A binder for this site on the MULE transposase domain-containing protein from Sesamum faced two chemical demands at once. It had to cover nonpolar side chains spread across a helix, strands and loops, and it had to supply hydrogen-bond partners for the backbone groups among them, which are costly to bury unpaired. All structures and outcomes described here were computed, and no affinity was measured.

Target sequence: MDGNQQVLPLAFAVVDEGTYPSWKWFLQQLSRHVIRGRRGMCLISDRHGGLIKAVREGPDFVSPHGVHRYCLRHVCSNFNSTIKNVVLKDLCWQAGSKYQLRKFNRIMEEIKKHDVKAFAYLDQINKEKWTASHDGGWRCSILTTNMS

Starting minibinder, 94 residues: SEEKKEKRKRLRKFLKELLKLSEETLKRIENGEGDAGDIFNSFQKEIMRKLKKYKLSNIKRIEIPPLDDKEDYKGVVNLQIEVAKYHLAKLAKQ

Co-folded model of the target and the binder:
Amino acid sequence: MDGNQQVLPLAFAVVDEGTYPSWKWFLQQLSRHVIRGRRGMCLISDRHGGLIKAVREGPDFVSPHGVHRYCLRHVCSNFNSTIKNVVLKDLCWQAGSKYQLRKFNRIMEEIKKHDVKAFAYLDQINKEKWTASHDGGWRCSILTTNMS
Amino acid sequence: SEEKKEKRKRLRKFLKELLKLSEETLKRIENGEGDAGDIFNSFQKEIMRKLKKYKLSNIKRIEIPPLDDKEDYKGVVNLQIEVAKYHLAKLAKQ
Repeated sequence: MDGNQQVLPLAFAVVDEGTYPSWKWFLQQLSRHVIRGRRGMCLISDRHGGLIKAVREGPDFVSPHGVHRYCLRHVCSNFNSTIKNVVLKDLCWQAGSKYQLRKFNRIMEEIKKHDVKAFAYLDQINKEKWTASHDGGWRCSILTTNMS
Repeated sequence: SEEKKEKRKRLRKFLKELLKLSEETLKRIENGEGDAGDIFNSFQKEIMRKLKKYKLSNIKRIEIPPLDDKEDYKGVVNLQIEVAKYHLAKLAKQ
């Protein structure tokens, strides 16, 4: 089966609150055991600061060798934790799910009309990392992790 | 800190079970005891079940794009063995 519709979750990576050293160690093991020097790999995760730093410093998931993307479900959950509006959460999901830039832009304008702070929250996130319309094909239609 | 001690006990139990499950899974894949992808999918489902059982749904996780074959599945299972060992060792130090 092609890899576009399947994601292989690692059951867990770090159990110590996600510190940067633990993420760095984990990514080194992932590189050794799984990636093994291959290019074109996409890491999908939630938005952990320690993980983001460790990924940026490593060889496997930075351009041009690979990319790091955010799980859309986690982006929407984090958004809703701040904004606390289920209608806007649904629009966040819709915006992230659209492949066409025109549809993404229309939904973002609708969010802005409802709540400028909600728009600002999403606009600060690198669109390549959370939206299908700006992904460039790296996610291969995979928007979420298996356990969100 | 009593809640922290209880969580550590649940973590230790989960990690011991994960290590055992991972080692068994690796053997099944290596021995050709069925389709490697099916064995791997069952492995992942059991891990999710154990995470719920021990109330550890907040453990940090990542996902990678689908892997092609038996060697990739074995790589992930070996990674999980190393992760379990690493964290069991850290918990033993207190």

In the starting model, a short binder strand, Arg61 to Pro65, paired with the target's backbone. The binder's second helix lay along the target stretch from Leu8 to Ala11, and its third helix met the target helix carrying Trp25, Phe26 and His33. Each design made one substitution in the incumbent, the best design up to that point.

## Design 1: Val76 to Trp

Versus the incumbent, the Val76 to Trp variant was predicted to be an equally good binder. On the binder's third helix, valine had touched target Leu10 and Val34. Tryptophan kept both and also reached Pro9, Ala11 and Leu30, while binder Phe40, Ile62 and Glu63 gave up contacts. Those losses may have offset the wider nonpolar coverage. Valine was retained.

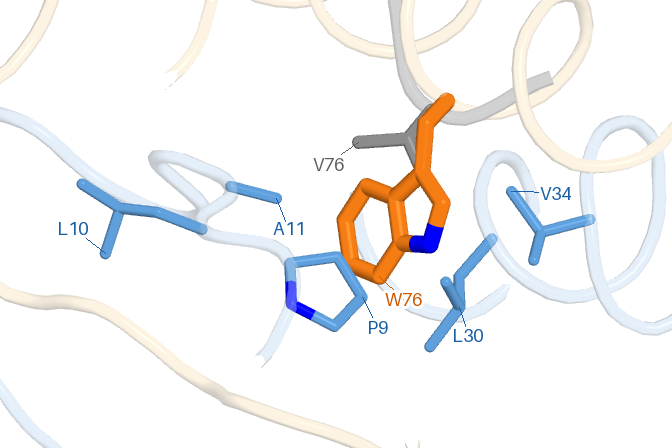
Val76 to Trp, with the old side chain in gray, the new one in orange, and target Pro9, Leu10, Ala11, Leu30 and Val34 in blue. Throughout, dashed lines are the polar contacts of just the one model drawn; the text goes by what most predictions agree on, which may be fewer bonds.

## Design 2: Ile59 to Val

Predicted binding by the Ile59 to Val variant resembled that of the incumbent. This residue, in the loop before the binder's strand, rested against target Val15 in either form. Valine is a branched hydrocarbon just one carbon smaller than isoleucine, and that carbon appeared dispensable here. The substitution was not kept.

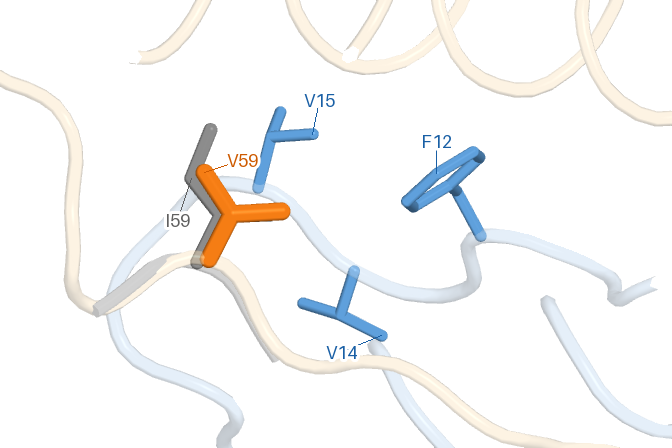
Ile59 to Val, shown with target Phe12, Val14 and Val15.

## Design 3: Ile47 to Trp

For Ile47 to Trp, the prediction was that binding held. From the binder's second helix, isoleucine had contacted target Ala11, and the larger indole ring reached Phe12 as well. Elsewhere, binder Phe40 lost target Leu8 and binder Pro66 lost target Gln6. There seemed to be room for a bulky residue but no net reward, and the incumbent stood.

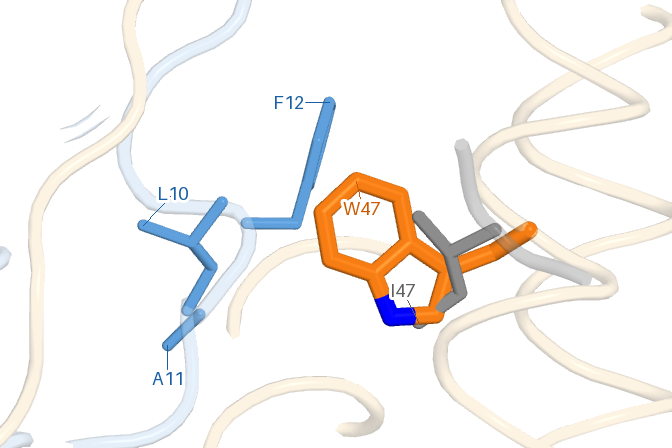
Ile47 to Trp, shown with target Leu10, Ala11 and Phe12.

## Design 4: Ile47 to Ala

The Ile47 to Ala mutant looked like a wash in the predictions. Alanine touched target Phe12 in place of Ala11. Binder Met48 and Leu51 also met that ring, and binder Gln44 gained a hydrogen bond to the backbone of target Leu10, so neighbors may have compensated. With both tryptophan and alanine tolerated, size appeared to matter little at this position. Isoleucine stayed.

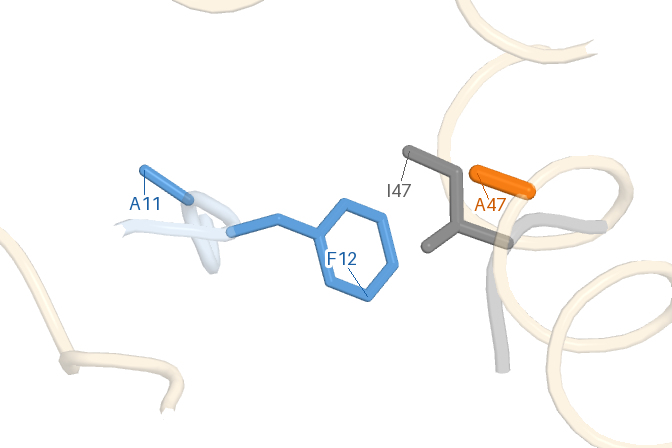
Ile47 to Ala, shown with target Ala11 and Phe12.

## Design 5: Lys90 to Glu

Compared with the incumbent, the Lys90 to Glu variant was expected to bind about as well. Lysine, near the end of the binder's third helix, had formed a salt bridge with target Asp16, whereas glutamate found no lasting partner. Reversing the charge probably cost little because ion pairs at the edge of an interface compete with water and often yield little net energy. The starting design remained the incumbent.

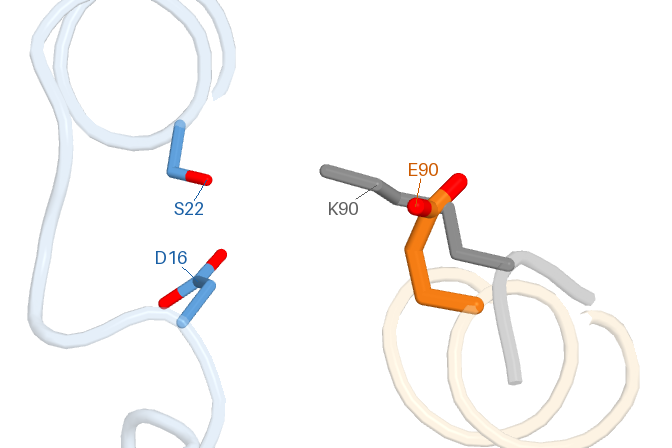
Lys90 to Glu, shown with target Asp16 and Ser22.

## Design 6: Glu63 to Gln

Predicted binding by the Glu63 to Gln variant surpassed that of the incumbent. This residue in the binder's strand kept its backbone hydrogen bond with target Ile44. It left target Val7, Leu8, Pro9 and Asn146, and now lay against Ile44 and Ile142 as well as Thr145. Nearby, binder Lys60 gained a salt bridge with target Asp46, and binder Pro65 and Pro66 reached target Arg139 and Cys140, respectively.

Glutamine has nearly the shape of glutamate without the charge, so it was plausibly easier to bury among nonpolar groups, and may also have been a better neighbor for target Asp46. This design became the incumbent.

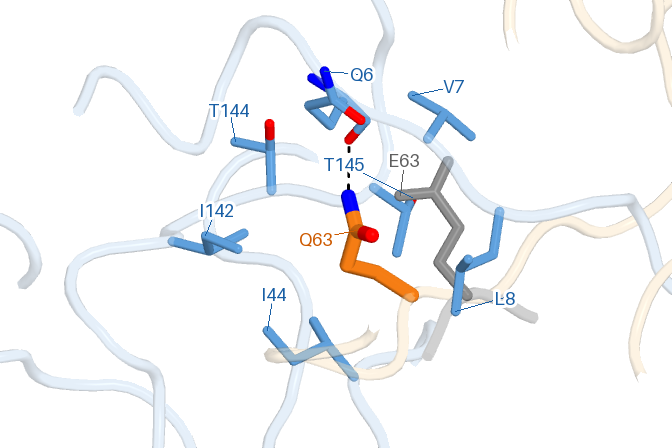
Glu63 to Gln, shown with target residues including Val7, Leu8, Ile44, Ile142 and Thr145.

## Design 7: Ile64 to Val

With Ile64 to Val, modelled binding worsened. Isoleucine had extended from the binder's strand to Leu30 on the target helix, while the shorter valine met target Leu10 instead. The adjacent binder Pro65 lost target Cys42, Ile44 and Arg139 and picked up Met41. The same trimming had been harmless at binder position 59, but here the extra reach may have helped to seat the strand. Isoleucine was retained.

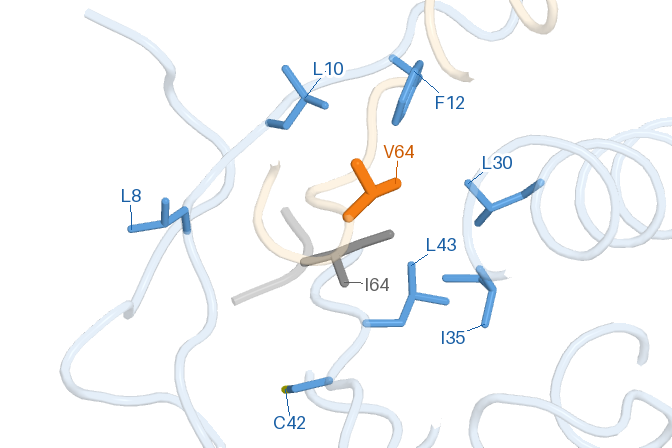
Ile64 to Val, shown with target residues including Leu10, Leu30, Ile35 and Cys42.

## Design 8: Leu18 to Ala

The Leu18 to Ala mutant looked like a step backward in the predictions. Leucine, on the binder's first helix, had made no persistent contact with the target, and alanine actually gained one with target Phe12, so the local contacts did not explain the result. Farther away, binder Phe40 lost target Pro9, and binder Pro65 lost target Ile44 and Arg139. Leucine may have supported the binder's own fold, and through it the position of these residues. The substitution was dropped.

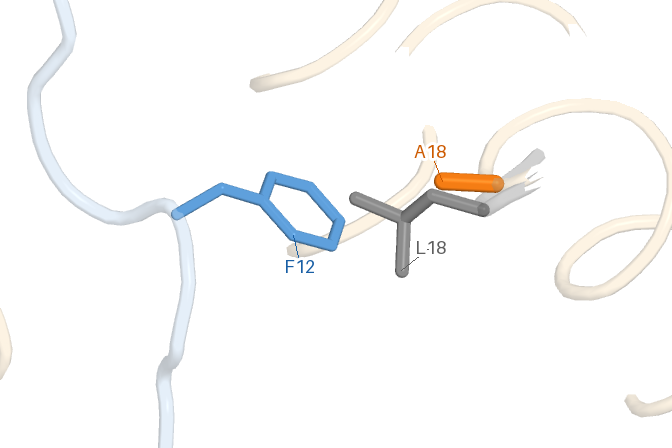
Leu18 to Ala, shown with target Phe12.

## Design 9: Phe40 to Ile

Against the incumbent, the Phe40 to Ile variant was computed to be a comparable binder. The aromatic ring on the binder's second helix had leaned on target Leu8 and Pro9, while isoleucine only grazed Pro9. Giving up that coverage had little effect, which suggested that the ring contributed little in this arrangement. The incumbent was unchanged.

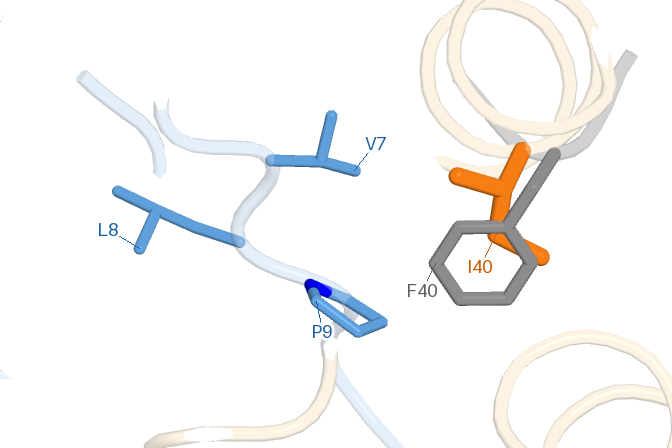
Phe40 to Ile, shown with target Val7, Leu8 and Pro9.

## Design 10: Ile62 to Trp

Predicted binding by the Ile62 to Trp variant trailed that of the incumbent. Both side chains pointed from the binder's strand into a nonpolar cluster of target Trp23, Phe26 and Leu43. With tryptophan, however, binder Gln63 lost its backbone hydrogen bond to target Ile44 and its contact with target Thr145. The large ring probably pushed the strand out of place, sacrificing backbone pairing without finding new partners of its own. Isoleucine stayed.

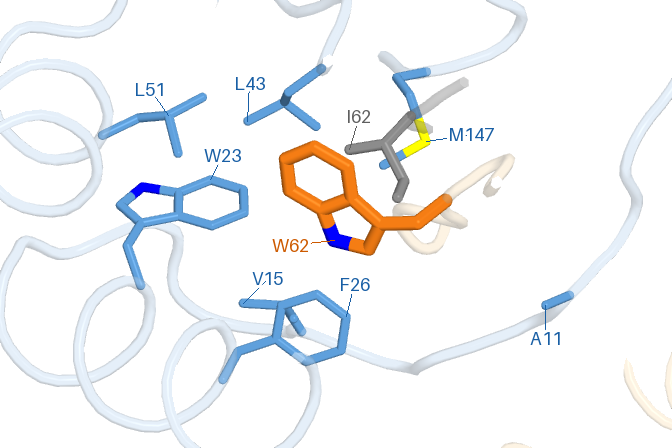
Ile62 to Trp, shown with target residues including Trp23, Phe26 and Leu43.

## Design 11: Gln80 to Met

In the case of Gln80 to Met, binding was predicted to hold. Glutamine, on the binder's third helix, had only brushed target Leu10 and Phe12, and methionine settled against Ala11 and Phe12. A flexible nonpolar chain suits such neighbors, but binder Glu71 lost a backbone hydrogen bond to target Arg36, which may have cancelled any gain. The substitution was not carried forward.

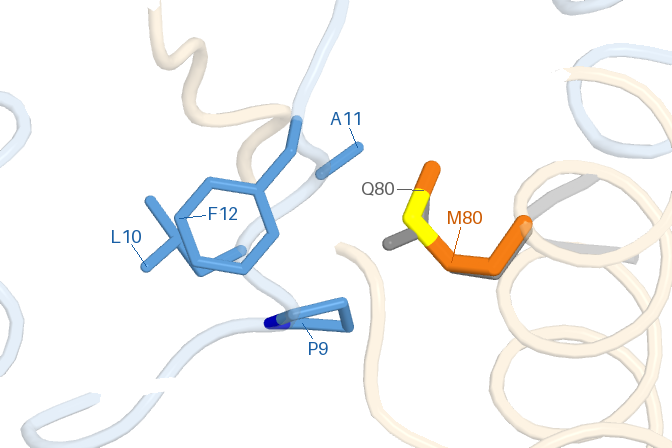
Gln80 to Met, shown with target Pro9, Leu10, Ala11 and Phe12.

## Design 12: Leu11 to Tyr

As modelled, the Leu11 to Tyr mutant looked neither better nor worse. Either side chain reached from the binder's first helix to target Val15, and the link between binder Glu71 and target Arg36 was again lost. Tyrosine's ring and hydroxyl found no additional partner, so they apparently did no more than leucine had. Leucine was kept.

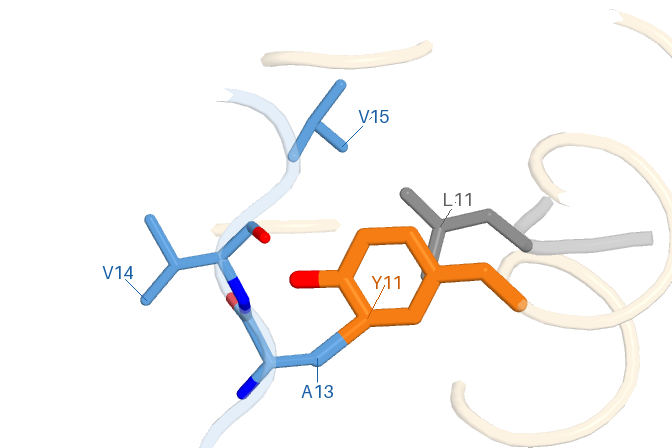
Leu11 to Tyr, shown with target Ala13, Val14 and Val15.

## Design 13: Tyr86 to Leu

Versus the incumbent, the Tyr86 to Leu variant was predicted to bind about equally well. Both residues lay against target Trp25 from the binder's third helix, and binder Lys60 gained a backbone hydrogen bond with target Val14. An aliphatic side chain seemed to cover this tryptophan as usefully as an aromatic one. The incumbent stood.

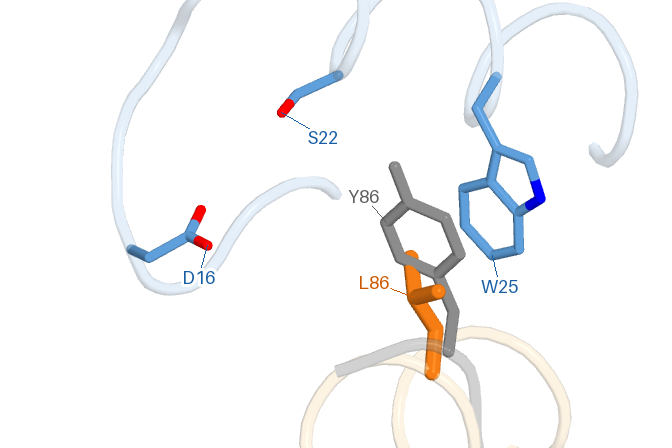
Tyr86 to Leu, shown with target Asp16, Ser22 and Trp25.

## Design 14: Val83 to Ala

Computed binding by the Val83 to Ala variant fell behind that of the incumbent. Valine, on the binder's third helix, had spanned target Trp25 and Phe26, but alanine reached only Trp25. No other contact changed, so the likeliest cause was a gap left beside target Phe26 when valine's methyl groups were removed. Valine was retained.

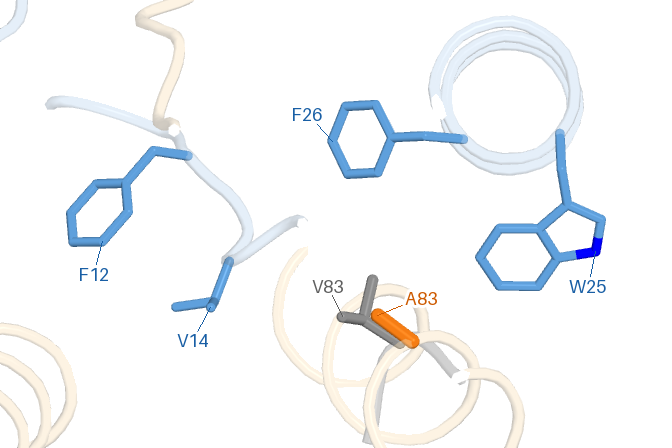
Val83 to Ala, shown with target Phe12, Val14, Trp25 and Phe26.

## Design 15: Pro65 to Leu

For Pro65 to Leu, the prediction was that binding improved. At the end of the binder's strand, proline had touched target Cys42, Ile44, Arg139 and Ile142. Leucine kept Arg139 and Ile142, added Pro9, and formed a backbone hydrogen bond with Cys42. Binder Phe40 moved from target Pro9 to Val7, and binder Asn41 engaged target Gln6 and Val7.

Proline has no backbone NH to donate, so replacing it probably allowed the strand pairing to extend. Leucine's nonpolar side chain may also have helped, and this one substitution could not separate the two effects. The design became the incumbent, with Gln63 carried along.

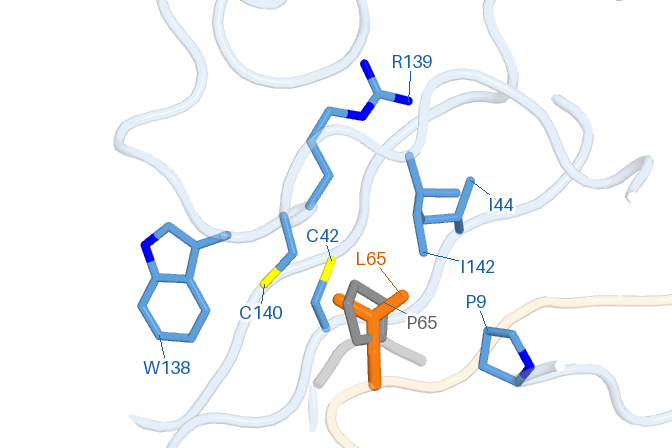
Pro65 to Leu, shown with target residues including Pro9, Cys42, Ile44, Arg139 and Ile142.

## Design 16: Arg61 to Pro

The Arg61 to Pro mutant looked like a draw in predicted binding. At the start of the binder's strand, proline kept the contact with target Phe12 and exchanged Thr145 for Met147. Binder Asn58 gained a backbone hydrogen bond with target Val15, while binder His87 lost its bond to the backbone of target Val14. Arginine had made neither a salt bridge nor a backbone hydrogen bond with the target, which may explain why proline was tolerated here. The substitution was not kept.

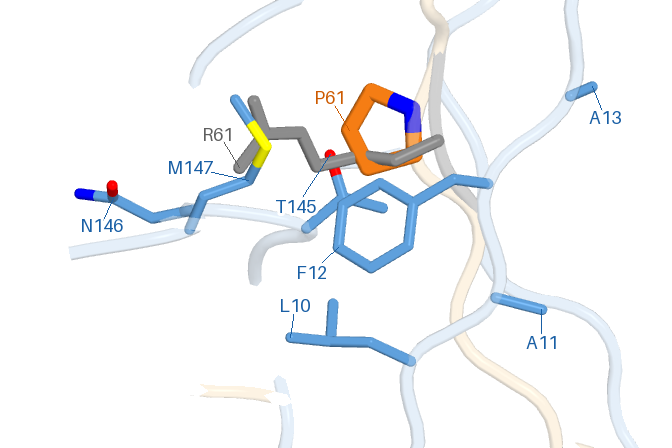
Arg61 to Pro, shown with target residues including Phe12, Thr145 and Met147.

## The final design

The best design overall carried Glu63 to Gln and Pro65 to Leu. It was predicted to be a far better binder than the starting design, and its interface was modelled with confidence.

Final sequence: SEEKKEKRKRLRKFLKELLKLSEETLKRIENGEGDAGDIFNSFQKEIMRKLKKYKLSNIKRIQILPLDDKEDYKGVVNLQIEVAKYHLAKLAKQ

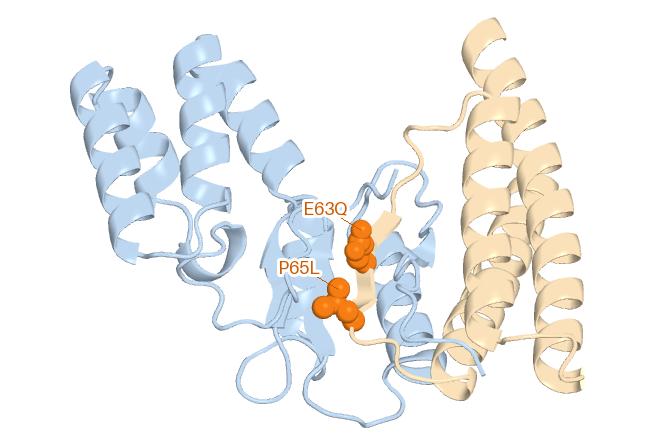
The final complex, with the target in pale blue, the binder in pale orange, and the substituted binder side chains Gln63 and Leu65 as orange spheres.

## What this target wanted from a binder

The predictions favored a binder strand paired with the target on both edges. In the final model, binder Lys60, Ile62 and Ile64 made backbone hydrogen bonds with target Ala13, Ala11 and Pro9, while binder Gln63 and Leu65 bonded to target Ile44 and Cys42. Neutral glutamine was preferred to glutamate at binder position 63, and leucine, with its available backbone NH, to proline at 65.

They also favored nonpolar side chains of well-matched size: binder Ile62 against target Trp23, Phe26 and Leu43, binder Ile64 reaching target Leu30, and binder Val83 across target Trp25 and Phe26. The changes to avoid in the binder were a bulky ring at 62, shorter side chains at 64 or 83, and trimming Leu18, even though it lay off the interface. Binder positions 11, 40, 47, 59, 61, 76, 80, 86 and 90 tolerated the substitutions tried without gaining from them, so the predictions favored refining the strand over adding bulk to the helices.